Target, fungal non-histone chromosomal protein 6: MPKAATKSKSGKGAKGGRKKDPNAPKRGLSAYMFFANEQRDNVREENPGISFGQVGKILGERWKALTDKQRAPYEAKAAADKKRYEDEKQAYNAQADGDDDSSS

Starting antibody Fv: VH: EVQLQQSGADLVKPGASVKLSCTASGFSSTDYIVHWVKQRPEQGLEWIGRIISKNGDTKYDPKFQGKATITTDTSSNTAYLQLSSLTSEDTAVYYCASKPVGSPLDVDYWGQGTSVTVSS VL: DIQMTQSPASLSASVGETVTITCRASGNILSNLAWYQQKQGKSPQLLVYSGDILADGVPSRFSGSGSGTQYSLKINSLQPEDFGSYYCQHYLNSPWTFGGGTKLEIK

Co-folded model of the target and the binder:
């Protein structure tokens, strides 16, 4: 029974145009996006009938007006989410590459 | 410094109406939101409604629809709460709370409260 | 409308102890949560907003935490001036709703 001597290739170069794997990790949110998600309904409440584009403009202005104390919790959320993403990406890539199978 | 000054205590009869005031000073903006909150003796806090000063837009908790009317007078930076058809259930302290529209986070300032006593 | 469930309703503790008060929201309030202290005969005073941001002038022994639907106020090393009532409140949208309150009594 033949043993195929297949060169083990890590890394798939193809990216663009591919459908995303629904099990792939989601990228981390920025500090601004954590802030914007929290504040969006408040902006709409304060500005009845406001357009989608104006909501974004107001959120951006509020973000720039935050003090360092007020911004810090959002930066912490973003840092934690970035670490979550990197850990999940590492595990996802290790499963796809098969490196964990070869090490044991 | 930002302050909300509320009108003085009222003693009123059942079936009457009362109009409470809340005057803001120290805001750098003429566009602000005023909220009204009720606290019955030894009870928690109940939101009544709010008004946006610039356009007069109001929202009310359903249980205060028909009971409460919130208005503003932007020339004097004053918001009003009118309570109609008063009963003993309306005996409470009424607070206003307010902030400028567009404040980066919700840090409302509170008035000192107005006591309304409804007695026969 | 979002309802706030606050516990405990009352609490007795000694000076120097640490206490925790909790609030659960019936839906995600996205950290749009405030904690207030109210002393008898006075208006509510803001302690914490955005779930965990301490208001200016509030002693650092107070802290807020939580996200989504679960939030807590922690008071380290209780002082005599800390007795009174505490309320959580969501402000994500109208209507605002408040927790039922916690009466903190110092032994």
């Amino acid at each position: 029974m033949p043993k195929a001597a297949t060169k083990s290739k890590s890394g798939k170069g193809a990216k663009g145009g591919r459908k995303k794997d629904p099990n792939a990790p989601k990228r981390g949110l920025s500090a601004y996006m954590f802030f914007a998600n929290e504040q969006r309904d408040n902006v709409r409440e304060e500005n009845p009938g406001i357009s989608f584009g104006q909501v974004g403009k107001i959120l951006g202005e509020r973000w720039k007006a935050l003090t360092d104390k007020q911004r810090a919790p959002y930066e912490a959320k973003a840092a934690a989410d970035k670490k979550r993403y990197e850990d999940e990406k590492q595990a996802y890539n290790a499963q796809a590459d098969g490196d964990d199978d070869s090490s044991s | 410094e930002v302050q909300l000054q509320q009108s003085g205590a009222d003693l009123v009869k059942p079936g009457a109406s009362v109009k409470l005031s809340c005057t803001a000073s120290g805001f750098s903006s003429t566009d602000y939101i005023v909220h009204w909150v009720k606290q019955r003796p030894e009870q928690g806090l109940e939101w009544i409604g709010r008004i946006i000063s610039k356009n007069g837009d109001t929202k009310y908790d359903p249980k205060f629809q028909g009971k409460a009317t919130i208005t503003t007078d932007t020339s004097s930076n004053t918001a009003y709460l009118q309570l109609s058809s008063l009963t003993s259930e309306d005996t409470a302290v009424y607070y206003c709370a307010s902030k400028p529209v567009g404040s980066p986070l919700d840090v409302d300032y509170w008035g000192q409260g107005t006591s309304v006593t409804v007695s026969s | 409308d979002i309802q706030m469930t606050q516990s405990p309703a009352s609490l007795s503790a000694s000076v120097g102890e640490t206490v925790t008060i909790t609030c659960r929201a019936s839906g995600n309030i996205l950290s749009n949560l405030a904690w207030y202290q109210q002393k008898q005969g006075k208006s509510p005073q803001l302690l914490v907003y955005s779930g965990d941001i301490l208001a200016d002038g509030v002693p650092s022994r107070f802290s807020g935490s939580g996200s989504g639907t679960q939030y807590s106020l922690k008071i380290n090393s209780l002082q005599p001036e800390d007795f009174g009532s505490y309320y959580c409140q969501h402000y994500l949208n109208s209507p605002w709703t408040f927790g039922g309150g916690t009466k903190l009594e110092i032994k």

The site is mostly helical, with an acidic stretch (E38, D41, E45, E46), the loop residue P48, and a second stretch from R62 to K77. Binder residues carry HC or LC for heavy or light chain, numbered sequentially along each; unprefixed residues are the target's. All structures and binding changes here are computed, and none has been checked by experiment.

## Variant 1

In HC S103K/LC S94Y, the first serine has no steady target contact and the second hydrogen-bonds to E45. The pair sharply lowers predicted affinity, so the starting design remains the baseline. No reliable complex emerges. Tyrosine may be too bulky beside E45, but either mutation could be responsible.

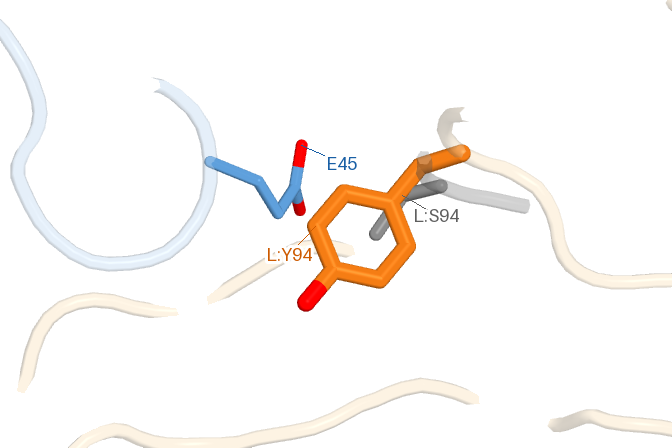
LC S94Y near E45, overlaid on the baseline pose, with the old side chain gray, the new one orange and target residues blue. Each close-up shows one of several predicted models, with close polar atoms joined by dashes; a bond that most other predictions lack is treated as absent in the text.

## Variant 2

LC L30N/S50N replaces a leucine that grazes N37 and E38 and a serine that grazes Y74. Relative to the baseline, it seems to disfavor the modelled complex. LC N30 rests against E38, and LC N50 hydrogen-bonds to E38, Q39 and Y74. These added contacts do not explain the loss, though burying polar amides may cost more than it returns.

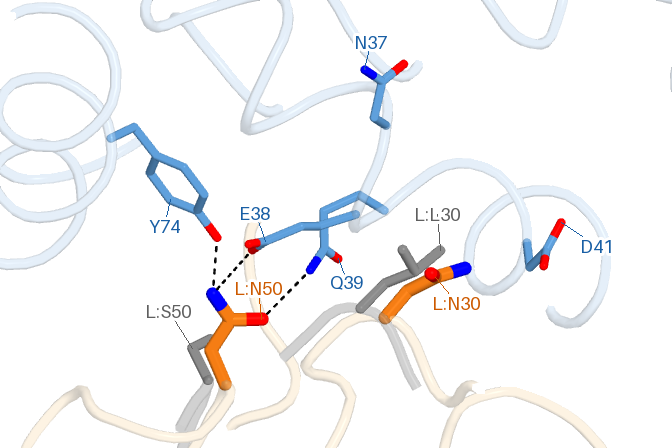
LC L30N/S50N with N37, E38, Q39, D41 and Y74.

## Variant 3

HC D57S/LC Y49D changes an aspartate at the edge of P48 and a framework tyrosine with no steady contact. Bearing both, the binder is predicted to bind far less strongly. Its placement is uncertain, leaving the cause unresolved.

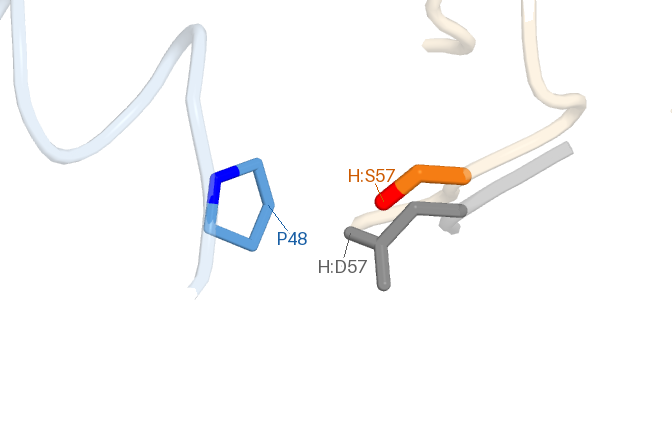
HC D57S near P48, overlaid on the baseline pose.

## Variant 4

HC I52T/LC Y49F alters the isoleucine lying against E46 and P48, plus the same framework tyrosine. Predicted affinity decreases. HC T52 only brushes E46, and LC D56 loses its salt bridge to K69. LC F49 meets Q70 and HC R50 gains a hydrogen bond to the E45 backbone, but these apparently cannot offset the lost packing and charge pair.

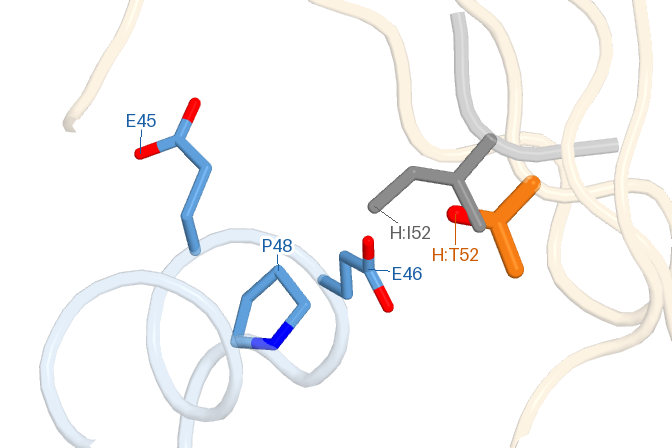
HC I52T with E45, E46 and P48.

## Variant 5

LC N32D/I53M replaces an asparagine hydrogen-bonded to the E38 backbone and an isoleucine resting on P73. The computed effect on binding is strongly negative, with no dependable pose. Aspartate cannot donate the amide's hydrogen bond and may be repelled by E38, although methionine could also contribute.

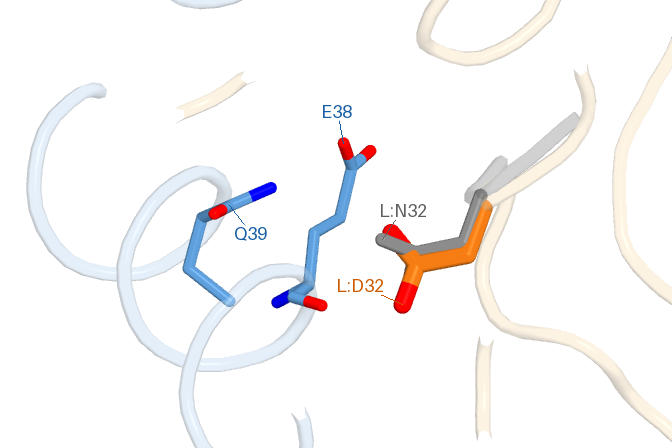
LC N32D near E38 and Q39, overlaid on the baseline pose.

## Variant 6

HC R50N/LC S94R changes two partners of E45, the salt-bridging arginine and the hydrogen-bonding serine. This greatly lowers predicted affinity, and the binder finds no convincing position. An arginine at LC 94 apparently cannot stand in for the original arrangement.

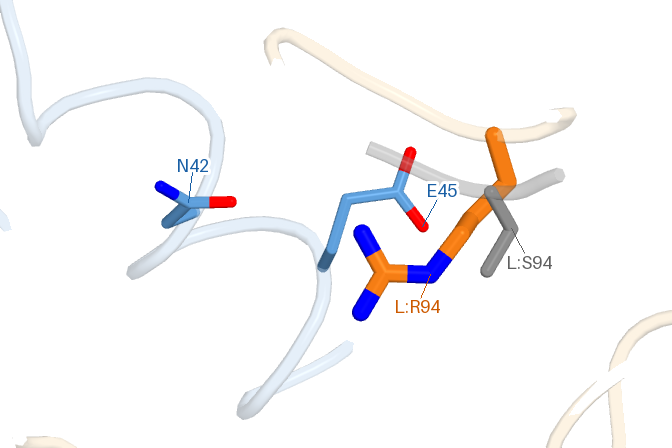
LC S94R with N42 and E45.

## Variant 7

HC V101R/LC N32H replaces a valine that skims E46 and the asparagine bonded to the E38 backbone. The pair seems to disfavor the modelled complex heavily. No trustworthy pose results. Arginine would complement E46 in charge, so crowding by either larger side chain is one possible cause.

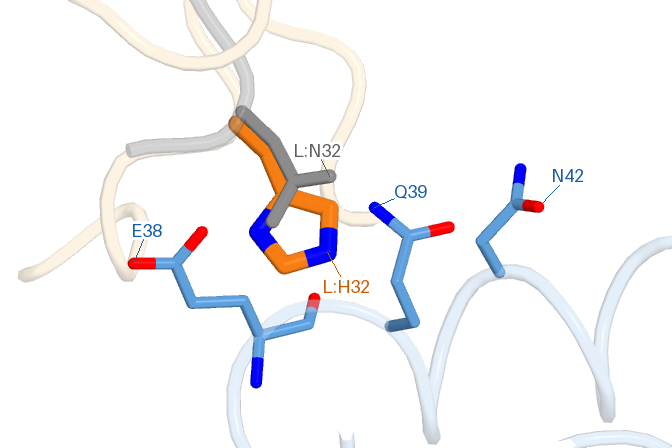
LC N32H near E38, Q39 and N42, overlaid on the baseline pose.

## Variant 8

HC V101I/LC Y91F alters residues in marginal contact with E46 and N42, respectively. With these mutations, the binder is expected to bind about as strongly as before, and the baseline stays. HC I101 settles against E46 and the LC F91 backbone hydrogen-bonds to N42. LC N32 also bonds to Q39 and LC I53 reaches K69, yet the extra contacts bring no clear benefit.

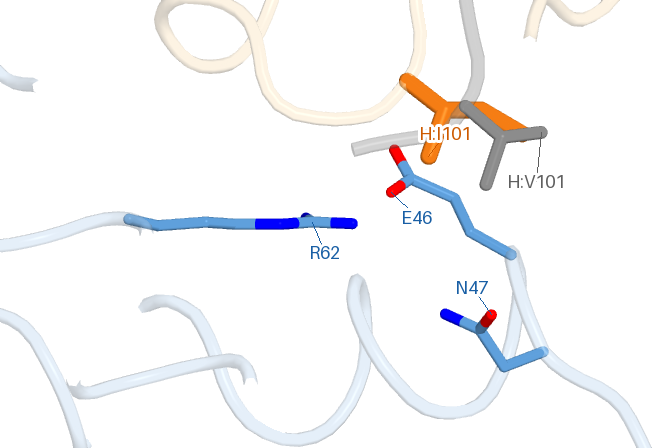
HC V101I with E46, N47 and R62.

## Variant 9

LC I53Y/L92E changes the aliphatic residues lying against P73 and D41. Against the baseline, predicted affinity falls steeply, and the complex cannot be modelled with confidence. Glutamate beside D41 suggests charge repulsion, while tyrosine may fit poorly at P73.

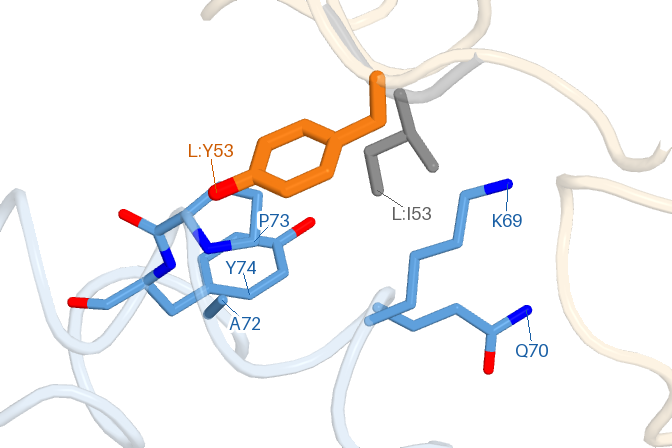
LC I53Y near K69, Q70, A72, P73 and Y74, overlaid on the baseline pose.

## Variant 10

HC P104I/LC S50A replaces a proline loosely touching F35, Q39 and R62, and the serine near Y74. The predicted effect on binding is positive, and this becomes the baseline. HC I104 nestles against R62 and A65, LC A50 still only grazes Y74, and LC N32 gains a hydrogen bond to Q39. Better nonpolar packing by isoleucine is a plausible reason, though its share cannot be separated from alanine's.

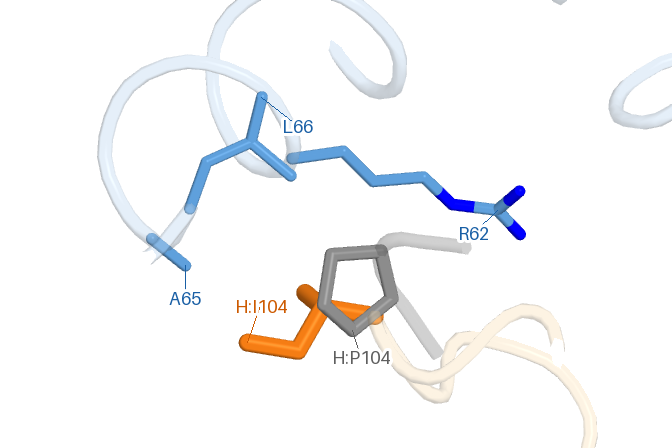
HC P104I with R62, A65 and L66.

## Variant 11

LC L54P/L92I changes one leucine whose backbone hydrogen-bonds to K69 and another that leans on D41. This leaves predicted affinity essentially unchanged and is not kept. LC P54 retains the bond and adds packing against K69, while LC I92 still meets D41. The HC G102 backbone gains a bond to R62 as HC K59 loses its salt bridge to E45, so the changes may cancel.

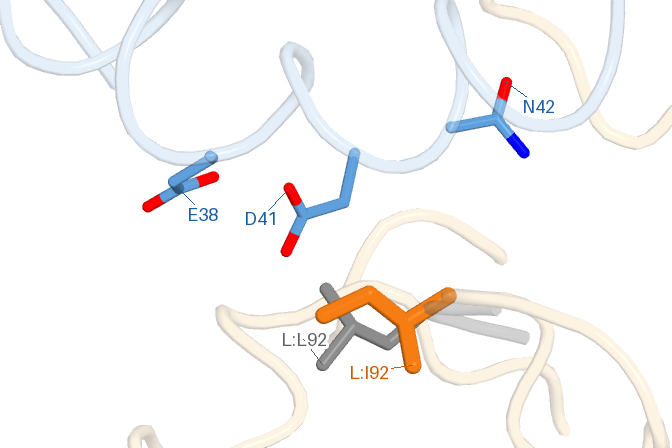
LC L92I with E38, D41 and N42.

## Variant 12

HC D106W/LC L30I replaces an aspartate without a steady contact and a leucine now resting on E38. Relative to the baseline, the pair seems to favor the modelled complex, and both are carried forward. HC W106 only brushes N42, and LC I30 stays against E38. LC S31 gains packing with E38 and LC W96 with E45, while hydrogen bonds disappear from LC N32 to Q39, LC Y91 to N42 and LC S94 to E45. The benefit may come from that packing or from removing a negative charge near an acidic surface.

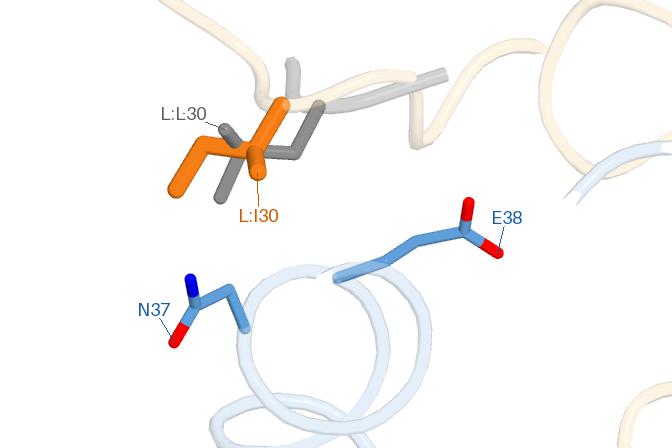
LC L30I with N37 and E38.

## Variant 13

LC L92N/W96N puts small amides in place of the side chains covering D41 and E45. So modified, the binder is predicted to bind less strongly. LC N92 scarcely reaches D41 and LC N96 has no steady contact, although LC S94 regains its bond to E45. Nonpolar coverage of these acidic residues appears worth more than the recovered bond.

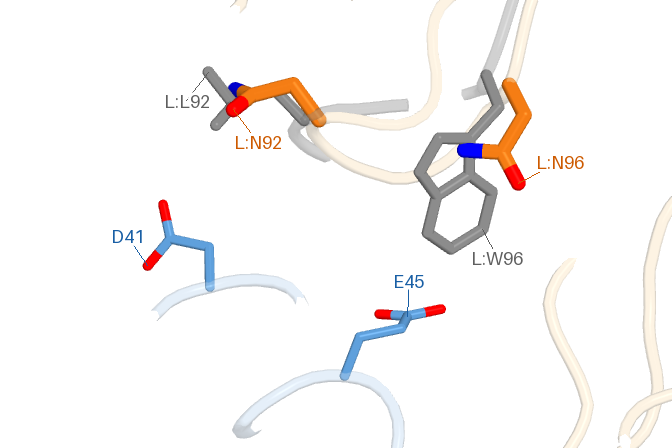
LC L92N/W96N with D41 and E45.

## Variant 14

HC V101S/G102L alters two contacts with E46, the valine's packing and the glycine's backbone hydrogen bond. Computed affinity decreases greatly, and no credible pose is found. Serine offers less packing surface, and leucine may clash or prevent a loop shape that glycine allows.

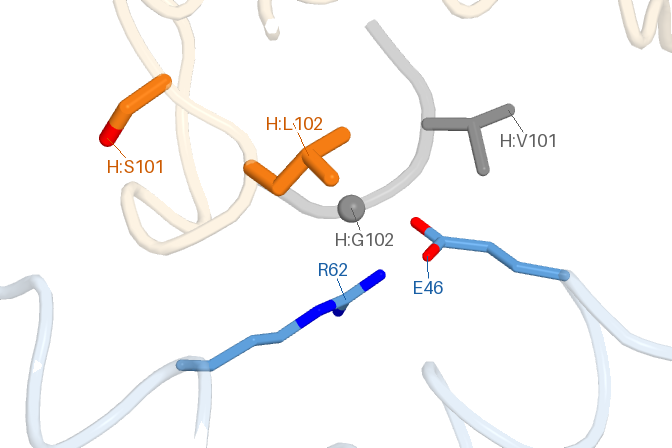
HC V101S/G102L with E46 and R62.

## Variant 15

HC V101I/LC Y91F returns on the current baseline, where the valine sits against E46 and the tyrosine against N42. The predicted effect is strongly negative. HC I101 keeps its contact, but LC F91 only skims N42, HC K59 loses its salt bridge to E45, and LC I53 leaves Q70. The pair is neutral in variant 8, so the intervening mutations may have left less room for adjustment.

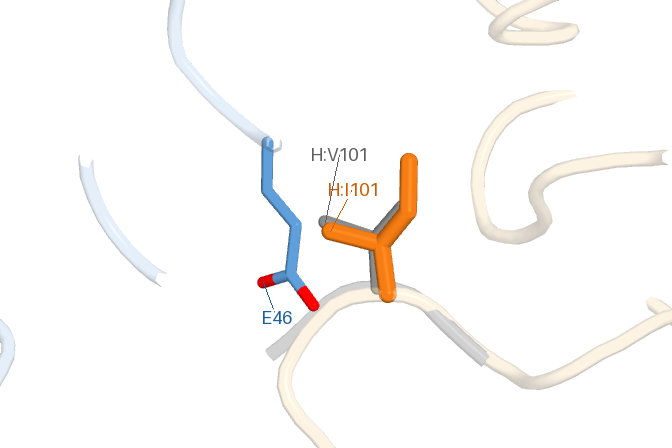
HC V101I with E46.

## Variant 16

LC I30G/W96R replaces the residues packed against E38 and E45. The pair lowers predicted affinity. LC R96 forms a salt bridge to E45 while HC K59 loses its own, and both LC G30 and LC S31 give up packing with E38. The hydrogen bonds lost in variant 12 return, but they and the exchanged salt bridge apparently do not repay the missing packing.

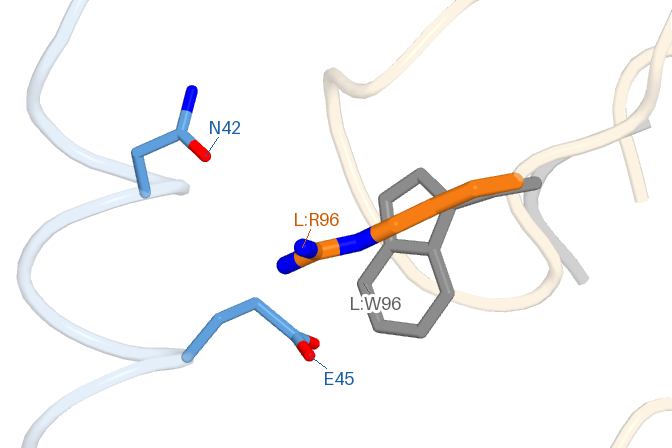
LC W96R with N42 and E45.

## The resulting design

The best design is variant 12, carrying HC P104I/D106W and LC L30I/S50A: VH: EVQLQQSGADLVKPGASVKLSCTASGFSSTDYIVHWVKQRPEQGLEWIGRIISKNGDTKYDPKFQGKATITTDTSSNTAYLQLSSLTSEDTAVYYCASKPVGSILWVDYWGQGTSVTVSS VL: DIQMTQSPASLSASVGETVTITCRASGNIISNLAWYQQKQGKSPQLLVYAGDILADGVPSRFSGSGSGTQYSLKINSLQPEDFGSYYCQHYLNSPWTFGGGTKLEIK

It is predicted to bind far better than the start, with moderate confidence in the modelled interface.

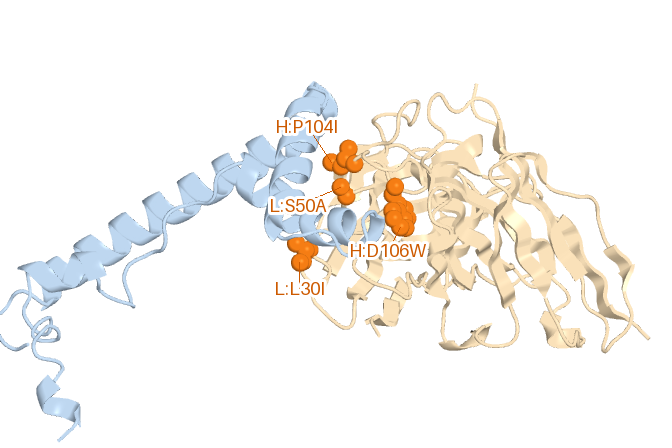
The whole final complex, with the target pale blue, the binder pale orange and side chains that differ from the start as orange spheres.

The predictions favor meeting the acidic stretch with both positive charge and nonpolar packing. HC R50 and HC K59 pair with E45, and HC K99 with E46. Around them, HC I52 covers E46 and P48, HC V101 covers E46, and LC I30, LC L92, LC Y91 and LC W96 lie against E38, D41, N42 and E45, respectively. HC G102 supplies a backbone hydrogen bond to E46, and the neutral amide LC N32 bonds to N42 and the E38 backbone.

Elsewhere, the favored design has aliphatic side chains at HC 104, against F35, Q39, L66 and Q70, and at LC 53, against Q70 and P73. LC Y49 hydrogen-bonds to Q70, and acidic LC D56 pairs with K69. Alanine at LC 50 and tryptophan at HC 106 accompany the gains despite little direct contact.

The predictions disfavor new acids beside E38 or D41, small or polar replacements for the packing residues, and extra bulk at LC 32, LC 94 or HC 102. Added hydrogen bonds alone are a poor guide to improvement. Every variant changes two residues, so these preferences are inferences, and a pair tolerated on one baseline can be costly on another.